Student: The target is an NADPH-dependent FMN reductase-like domain-containing protein from Gammaproteobacteria: MQAMRDALLDGAGAPEIDDVEARALSPFDAAPEDVLAAEALILMTPENLGYMSGALKDFFDRSYYPCLERTQGKPYALVIRAGTDGTGTRRGVETIVTGLRWRAIQEPLICRGEWRPEFVDQCRELGMLVAAGLEAGVF

The starting binder is a nanobody, numbered sequentially along its chain: EVQLQASGGGLVQAGGSLRLSCAASRSVTLFFTVGWYRQAPGKQRELVASIDRYGKINYPDSVKGRFAISRDNAENTVYLQMNSLKPEDTAVYYCNTELNPFYQFWGQGTQVTVSS

A model of the two together, with the target as the first chain:
């Protein structure tokens, strides 16, 4: 997870991108005001027991109602690190963000199975896509 | 917000040359790929030239050796130099930028007509 987080930040901070600042926060440290201030979000979670991490769920439990009707249309991307398939985690996150009316930038990046170096490259590319899209005014 | 303006088309004799320009409203370095496509009447749009952010250039065999893509990052402009033109090159030429396959942007076309 740390290598994937660092790759997301590296991609979002590529030298071609001038006007976007990327920050990583633990879900335990993130608050509704961080959501309100952000122009886009990248949500990252392992699959724990067929669901999102307790940390991400705690963030949503604290942030759902303060963000409701105040963050509709917020662009987001989803990254899941799954042992087998990731579909329960995807469904769990998507149920919540659909209620918040956040807007998916693309299909979730689901990194399945044994760790592979390609997961790092995929995260870097996603980080760059999100940042470049914001700077270009696409989202 | 991404706007592309293609220009430089026209009528030219077979064997002649033209240079197409595509001015972008955003820095061309933001995009993973920039390129040129063409579409002749009754045919599907086809790739003519592309250049990615790493500098890798692709041409189909039909134009390789005759066409050259370049970009000027300071001017946010993509060029297509077309040499040794053939009547088969007659088409509307479109410039394109791409963040990924799902986020693509297209300019208005410019007509290239090659007479025999």
């Amino acid at each position: 997870m740390q290598a994937m987080r660092d790759a997301l930040l590296d991609g979002a901070g590529a030298p071609e991108i001038d006007d976007v600042e990327a920050r990583a926060l633990s879900p335990f440290d993130a608050a509704p005001e961080d959501v309100l201030a952000a122009e886009a979000l990248i949500l990252m979670t392992p699959e724990n027991l067929g669901y999102m991490s307790g940390a991400l769920k705690d963030f949503f439990d604290r942030s759902y109602y303060p963000c409701l009707e105040r963050t509709q249309g917020k662009p987001y991307a989803l990254v899941i690190r799954a042992g087998t398939d990731g579909t329960g985690t995807r469904r769990g996150v998507e149920t919540i963000v659909t209620g918040l009316r956040w807007r998916a930038i693309q299909e979730p990046l689901i990194c399945r199975g044994e760790w592979r170096p390609e997961f790092v490259d995929q995260c870097r590319e996603l980080g760059m896509l999100v940042a470049a899209g914001l700077e270009a005014g696409v989202f | 917000e991404v706007q592309l303006q293609a220009s430089g088309g026209g009528l030219v004799q077979a064997g002649g040359s033209l240079r197409l320009s595509c001015a972008a409203s955003r820095s061309v370095t933001l995009f993973f790929t920039v390129g040129w496509y063409r579409q002749a009447p009754g045919k599907q749009r086809e790739l003519v030239a592309s250049i990615d952010r790493y500098g890798k250039i692709n041409y189909p065999d039909s134009v390789k050796g005759r066409f050259a893509i370049s970009r000027d990052n300071a001017e946010n402009t993509v060029y297509l130099q077309m040499n040794s033109l053939k009547p088969e090159d007659t088409a509307v030429y479109y410039c394109n930028t791409e963040l990924n396959p799902f986020y693509q942007f297209w300019g208005q076309g410019t007509q290239v007509t090659v007479s025999s």

Tutor: All structures and changes in binding here are computed, not measured.

Student: The first step is L99N in the binder's CDR3, where leucine rests against target L129. How would it change predicted engagement?

Tutor: It weakens engagement greatly, leaving no reliable pose. A polar amide is probably a poor partner for that greasy target leucine.

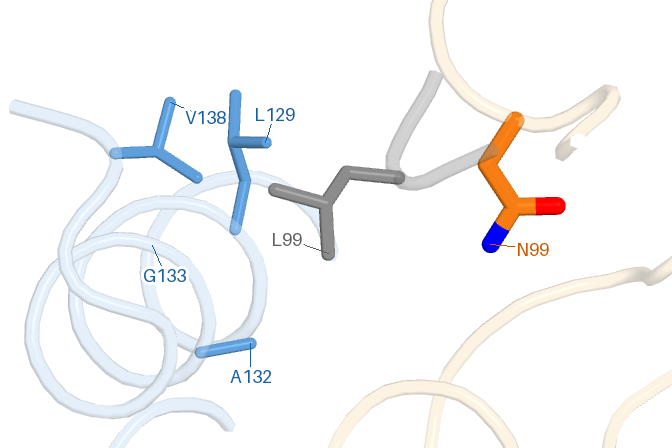
L99N on the earlier pose near target L129, A132, G133 and V138, with the old side chain gray, the new one orange and target residues blue. Dashes in these pictures mark polar contacts in a single prediction; only those that persist from model to model count as bonds in the text.

Student: Binder R53, in CDR2, lies against target M128. Would R53F make predicted binding worse or better?

Tutor: Better, so it becomes the running best. Phenylalanine still meets M128, but the pose shifts: binder L30 leaves target A132, E135 and A136 for E16, and binder F31 reaches target A14 and E16. The gain may come from this repositioning as much as from the ring itself.

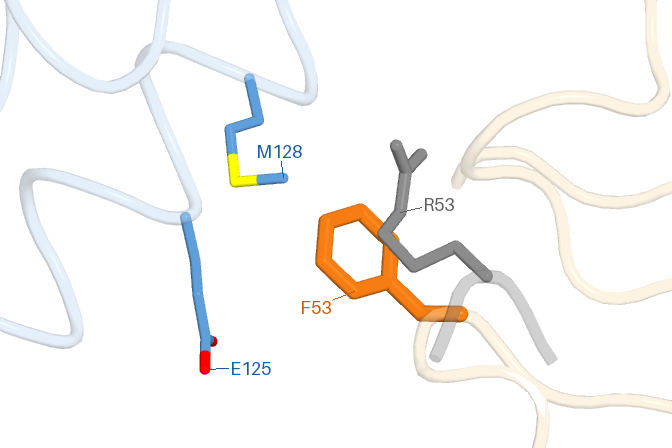
R53F near target E125 and M128, with the old binder laid onto the new pose.

Student: Binder T29 in CDR1 and I57 in CDR2 have no steady target contact. With T29V and I57L, is the design expected to keep, gain or lose binding?

Tutor: It is likely to keep it, with little change. Neither new side chain engages the target, and the running best stands.

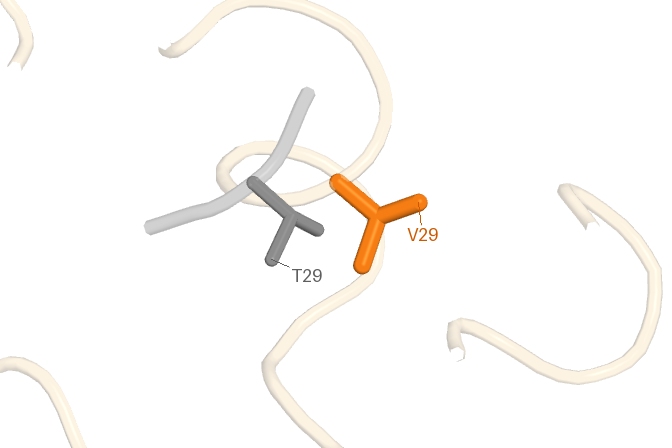
T29V, with no target residue close enough to draw.

Student: Binder F32, in CDR1, covers target A132 and A136, while F53 meets M128. Say whether F32W with F53Q hurts or helps.

Tutor: It hurts predicted binding badly, and no dependable pose emerges. Tryptophan may be too bulky against those helix alanines, or glutamine may suit the methionine poorly; this pair cannot separate the two.

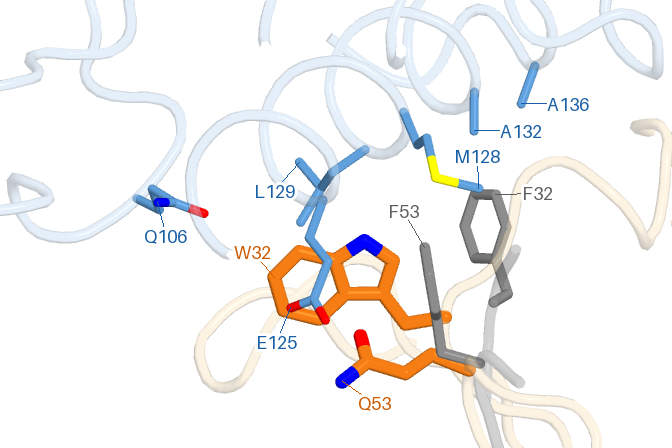
F32W and F53Q on the earlier pose, near target E125, M128, L129, A132 and A136.

Student: Does T29V with F53R strengthen binding? Binder T29 has no steady partner, and F53 sits on target M128.

Tutor: Yes, predicted binding strengthens, and both substitutions enter the running best. R53 keeps the M128 contact and adds a salt bridge to target E125, while binder R26 hydrogen-bonds to the target E16 backbone. A few contacts go, including binder F31 with target A14.

The starting arginine lacked that bridge, so its value may depend on the pose. Yet only V29, which makes no steady contact, now differs from the start, so the contacts do not fully explain the gain.

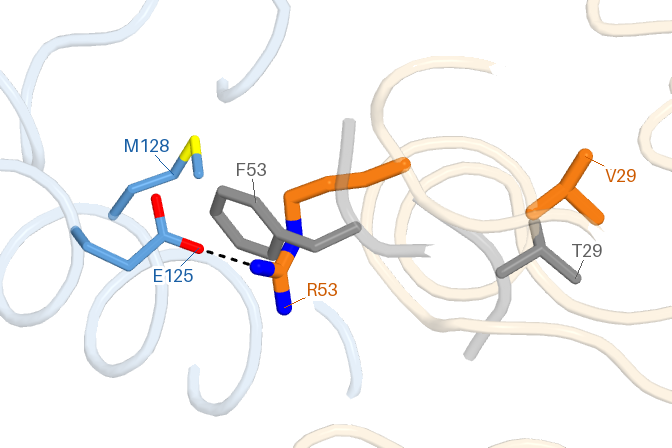
F53R and T29V, with target E125 and M128.

Student: Binder F32 now rests on target A136 and V138. What would F32I alone do to engagement?

Tutor: It weakens predicted engagement sharply, with no trustworthy pose. Isoleucine is hydrophobic too, so the position seems to need the reach or flat face of phenylalanine.

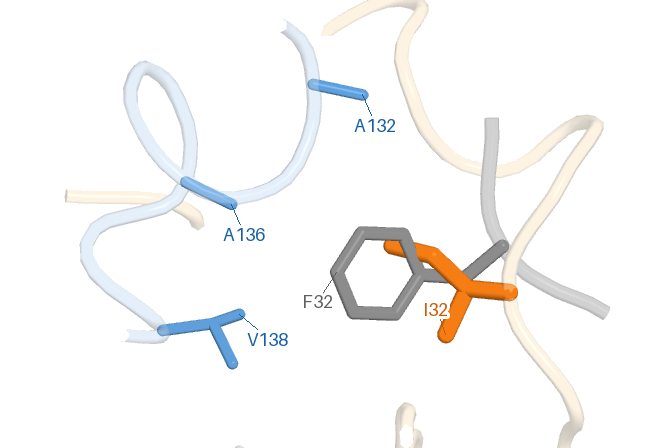
F32I near target A132, A136 and V138.

Student: Binder L30 touches target E16, L99 touches L129 and F139, and N100 hydrogen-bonds to the target I105 backbone. Would L30F, L99F and N100L together be worse or better?

Tutor: Far worse in the prediction, which finds no convincing pose. Leucine cannot form a side-chain hydrogen bond, and two added rings could crowd the interface, but no single substitution can be blamed.

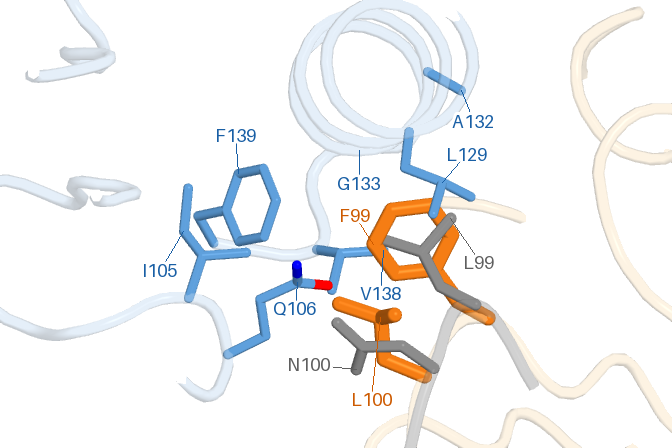
L99F and N100L near target I105, L129, V138 and F139.

Student: Next are L30I, T33R and V34M, all in CDR1. Of the old residues, only L30 has a steady contact, with target E16. Is binding expected to hold, rise or fall?

Tutor: It is likely to rise, and all three join the running best. I30 stays on E16, R33 and M34 have no steady partner, and binder Y103 regains a hydrogen bond to target R103. The loops may be better supported, though the credit belongs to the set.

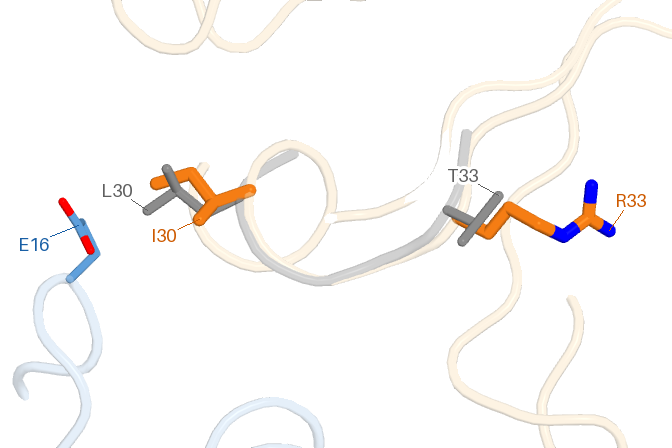
L30I and T33R, with target E16.

Student: Binder F32 spans target A132, A136 and V138. Besides that hydrogen bond, binder Y103 in CDR3 lies against target I105, V138 and F139. Do F32M and Y103L hurt or help?

Tutor: They hurt heavily in the model, leaving the pose unresolved. Two aromatic rings and a hydroxyl disappear at once, and the smaller replacements probably cover this hydrophobic surface less well.

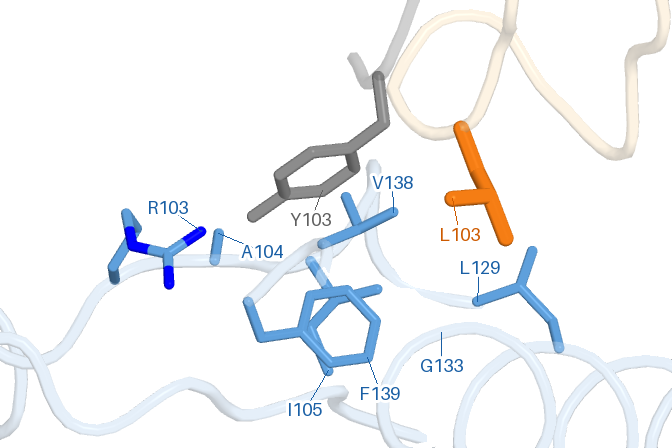
Y103L near target R103, I105, V138 and F139.

Student: Binder S27, in CDR1, hydrogen-bonds to target E135, R53 pairs with E125 and touches M128, and L99 meets L129 and F139. Do S27R, R53L and L99Y strengthen binding?

Tutor: No, predicted binding gets weaker. R27 takes over binder R26's bonds to the target E16 backbone and D18, while L53 only grazes the helix. Y99 adds contacts with target I105 and V138 and a hydrogen bond to Q106. Those additions may not repay the lost bonds to E125 and the E135 side chain.

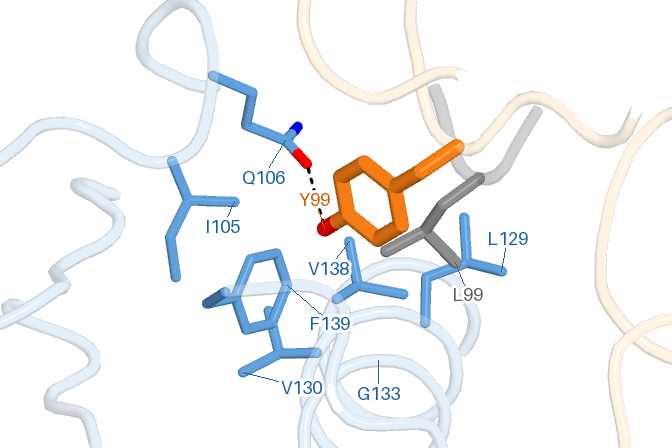
L99Y near target I105, Q106, L129, V138 and F139.

Student: How would L99F by itself change engagement, given leucine's contacts with target L129 and F139?

Tutor: It weakens predicted engagement. The ring keeps both partners and adds target I105, G133 and V138, but binder F102 loses its hold on target A104 and I105. The extra bulk seems to displace a neighbor, so touching more residues need not mean fitting better.

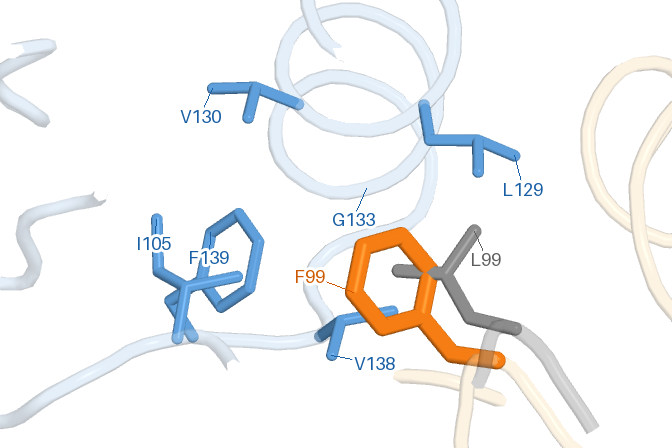
L99F near target I105, L129, G133, V138 and F139.

Student: Would S27Y, replacing the serine that hydrogen-bonds to target E135, be worse or better?

Tutor: Much worse, by the prediction. Tyrosine still touches E135 but bonds to target D18 instead, and binder R26 loses its hydrogen bond to the E16 backbone. As with arginine here, a long side chain seems to intrude on R26's partners.

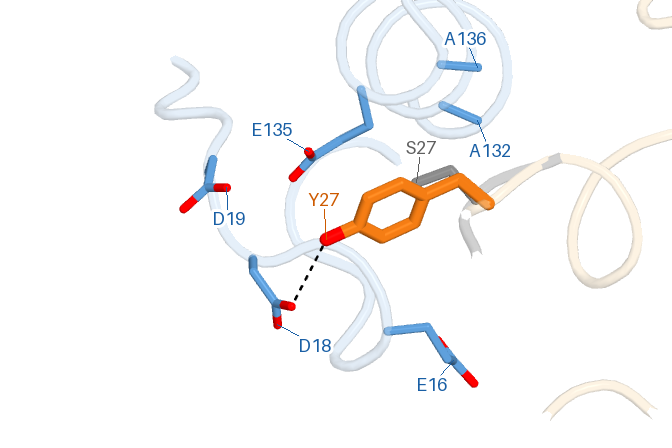
S27Y near target E16, D18, E135 and A136.

Student: Binder V28, in CDR1, just brushes target A136. Is V28I expected to keep, gain or lose binding?

Tutor: It is likely to lose some. Isoleucine makes fuller contact with A136, so the contacts do not explain the decline.

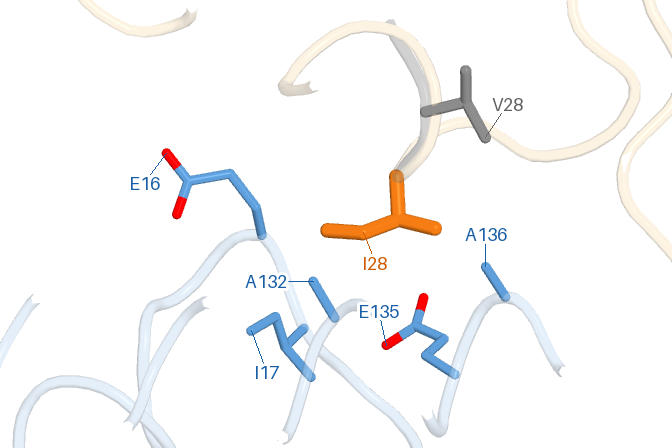
V28I near target E16, E135 and A136, with the old binder laid onto the new pose.

Student: Say whether F32W with Y103T hurts or helps. Binder F32 covers target A132, A136 and V138, and Y103 engages target R103, I105, V138 and F139.

Tutor: The pair hurts predicted binding severely, and no credible pose is found. Threonine has a hydroxyl but lacks tyrosine's reach and surface, and tryptophan may overfill its site. Either could be responsible.

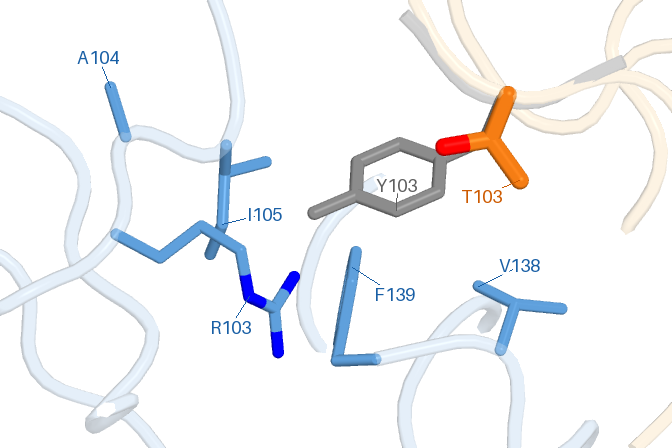
Y103T on the earlier pose, near target R103, I105, V138 and F139.

Student: Binder F105, in CDR3, touches only target V138. Does F105S strengthen binding?

Tutor: No, predicted binding gets far weaker. Serine makes no steady contact, binder V2 also leaves V138, and binder R26 loses its bonds to target E16 and D18. The ring probably helps seat this whole edge of the binder.

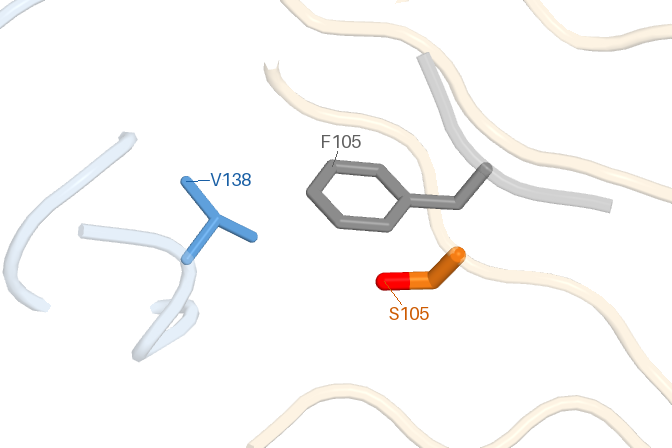
F105S beside target V138.

Student: Binder F31, in CDR1, nestles among target E16, I17, M128 and A132. With acidic residues nearby, how would F31K change engagement?

Tutor: Modelled engagement drops steeply. Lysine forms a salt bridge with target E135 and a hydrogen bond to the E16 backbone, but gives up I17, M128 and A132. Binder R26 again loses its bonds to E16 and D18. Charge pairing apparently cannot replace a ring wedged between the target's loop and helix.

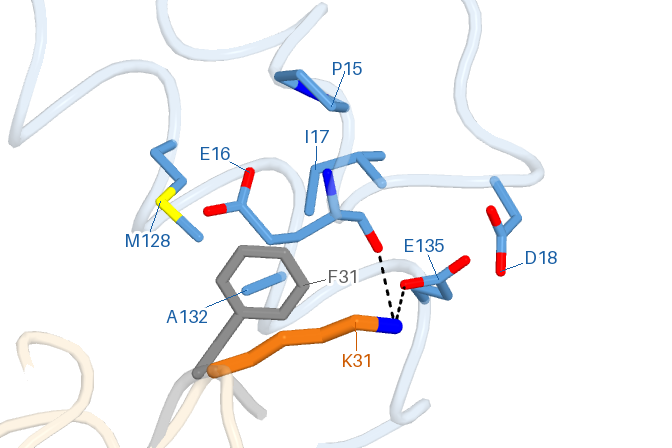
F31K near target E16, I17, M128, A132 and E135.

Student: Binder R26, in CDR1, bonds to target E16 and D18, I30 touches E16, and F32 covers A132, A136 and V138. Would R26Y, I30R and F32I be worse or better?

Tutor: Far worse as computed, with no settled pose. F32I alone did that to an earlier design, so it may suffice here. Losing the D18 salt bridge could add to the damage, and the effect of I30R is unknown.

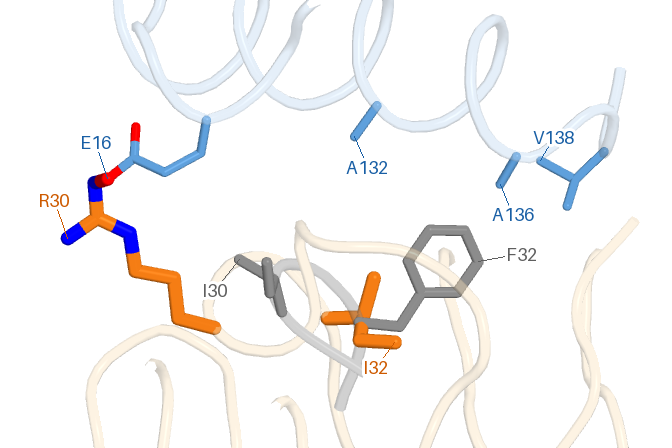
I30R and F32I near target E16, A132, A136 and V138.

Student: In CDR2, binder R53 pairs with target E125 and touches M128, and Y54 hydrogen-bonds to E125. Binder Y103 engages target R103, I105, V138 and F139. Should R53G, Y54F and Y103E keep, gain or lose binding?

Tutor: They are likely to lose a great deal, and the pose becomes uncertain. Both side-chain groups that bond to E125 are removed, and a charge lands by a hydrophobic patch. Any of these could contribute.

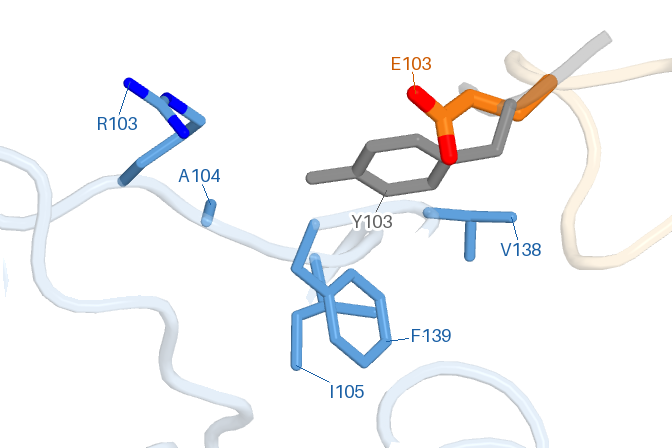
Y103E near target R103, I105, V138 and F139.

Student: Which design is best overall?

Tutor: The one carrying T29V, L30I, T33R and V34M, with arginine restored at 53. It has a confidently modelled interface and is predicted to bind far better than the start: EVQLQASGGGLVQAGGSLRLSCAASRSVVIFFRMGWYRQAPGKQRELVASIDRYGKINYPDSVKGRFAISRDNAENTVYLQMNSLKPEDTAVYYCNTELNPFYQFWGQGTQVTVSS

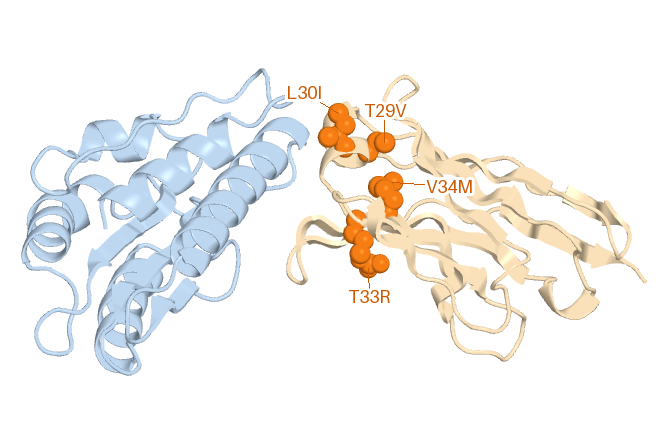
The final complex, with the target pale blue, the binder pale orange and side chains that differ from the start as orange spheres.

Student: What does this target want from a binder?

Tutor: The predictions favor close-fitting hydrophobic cover for the target helix around M128 to A136 and the neighboring I105, V138 and F139. That means phenylalanine at binder positions 31, 32 and 105 and leucine at 99, each supported by single substitutions. Binder F102 and Y103 extend the cover along the target loop around I105, though Y103 changes only in combinations and F102 is untested.

Around that core, they favor polar partners: binder R26 for target D18 and the E16 backbone, a small S27 for E135, R53 and Y54 for E125, and N100 for the target I105 backbone. Most of these rest on modelled contacts and combined substitutions, so they are less certain.

The predictions argue against trading core hydrophobic residues for polar or charged ones, removing the ring at binder position 32, or adding bulk at 27, 28 or 99, even when the change brings new contacts.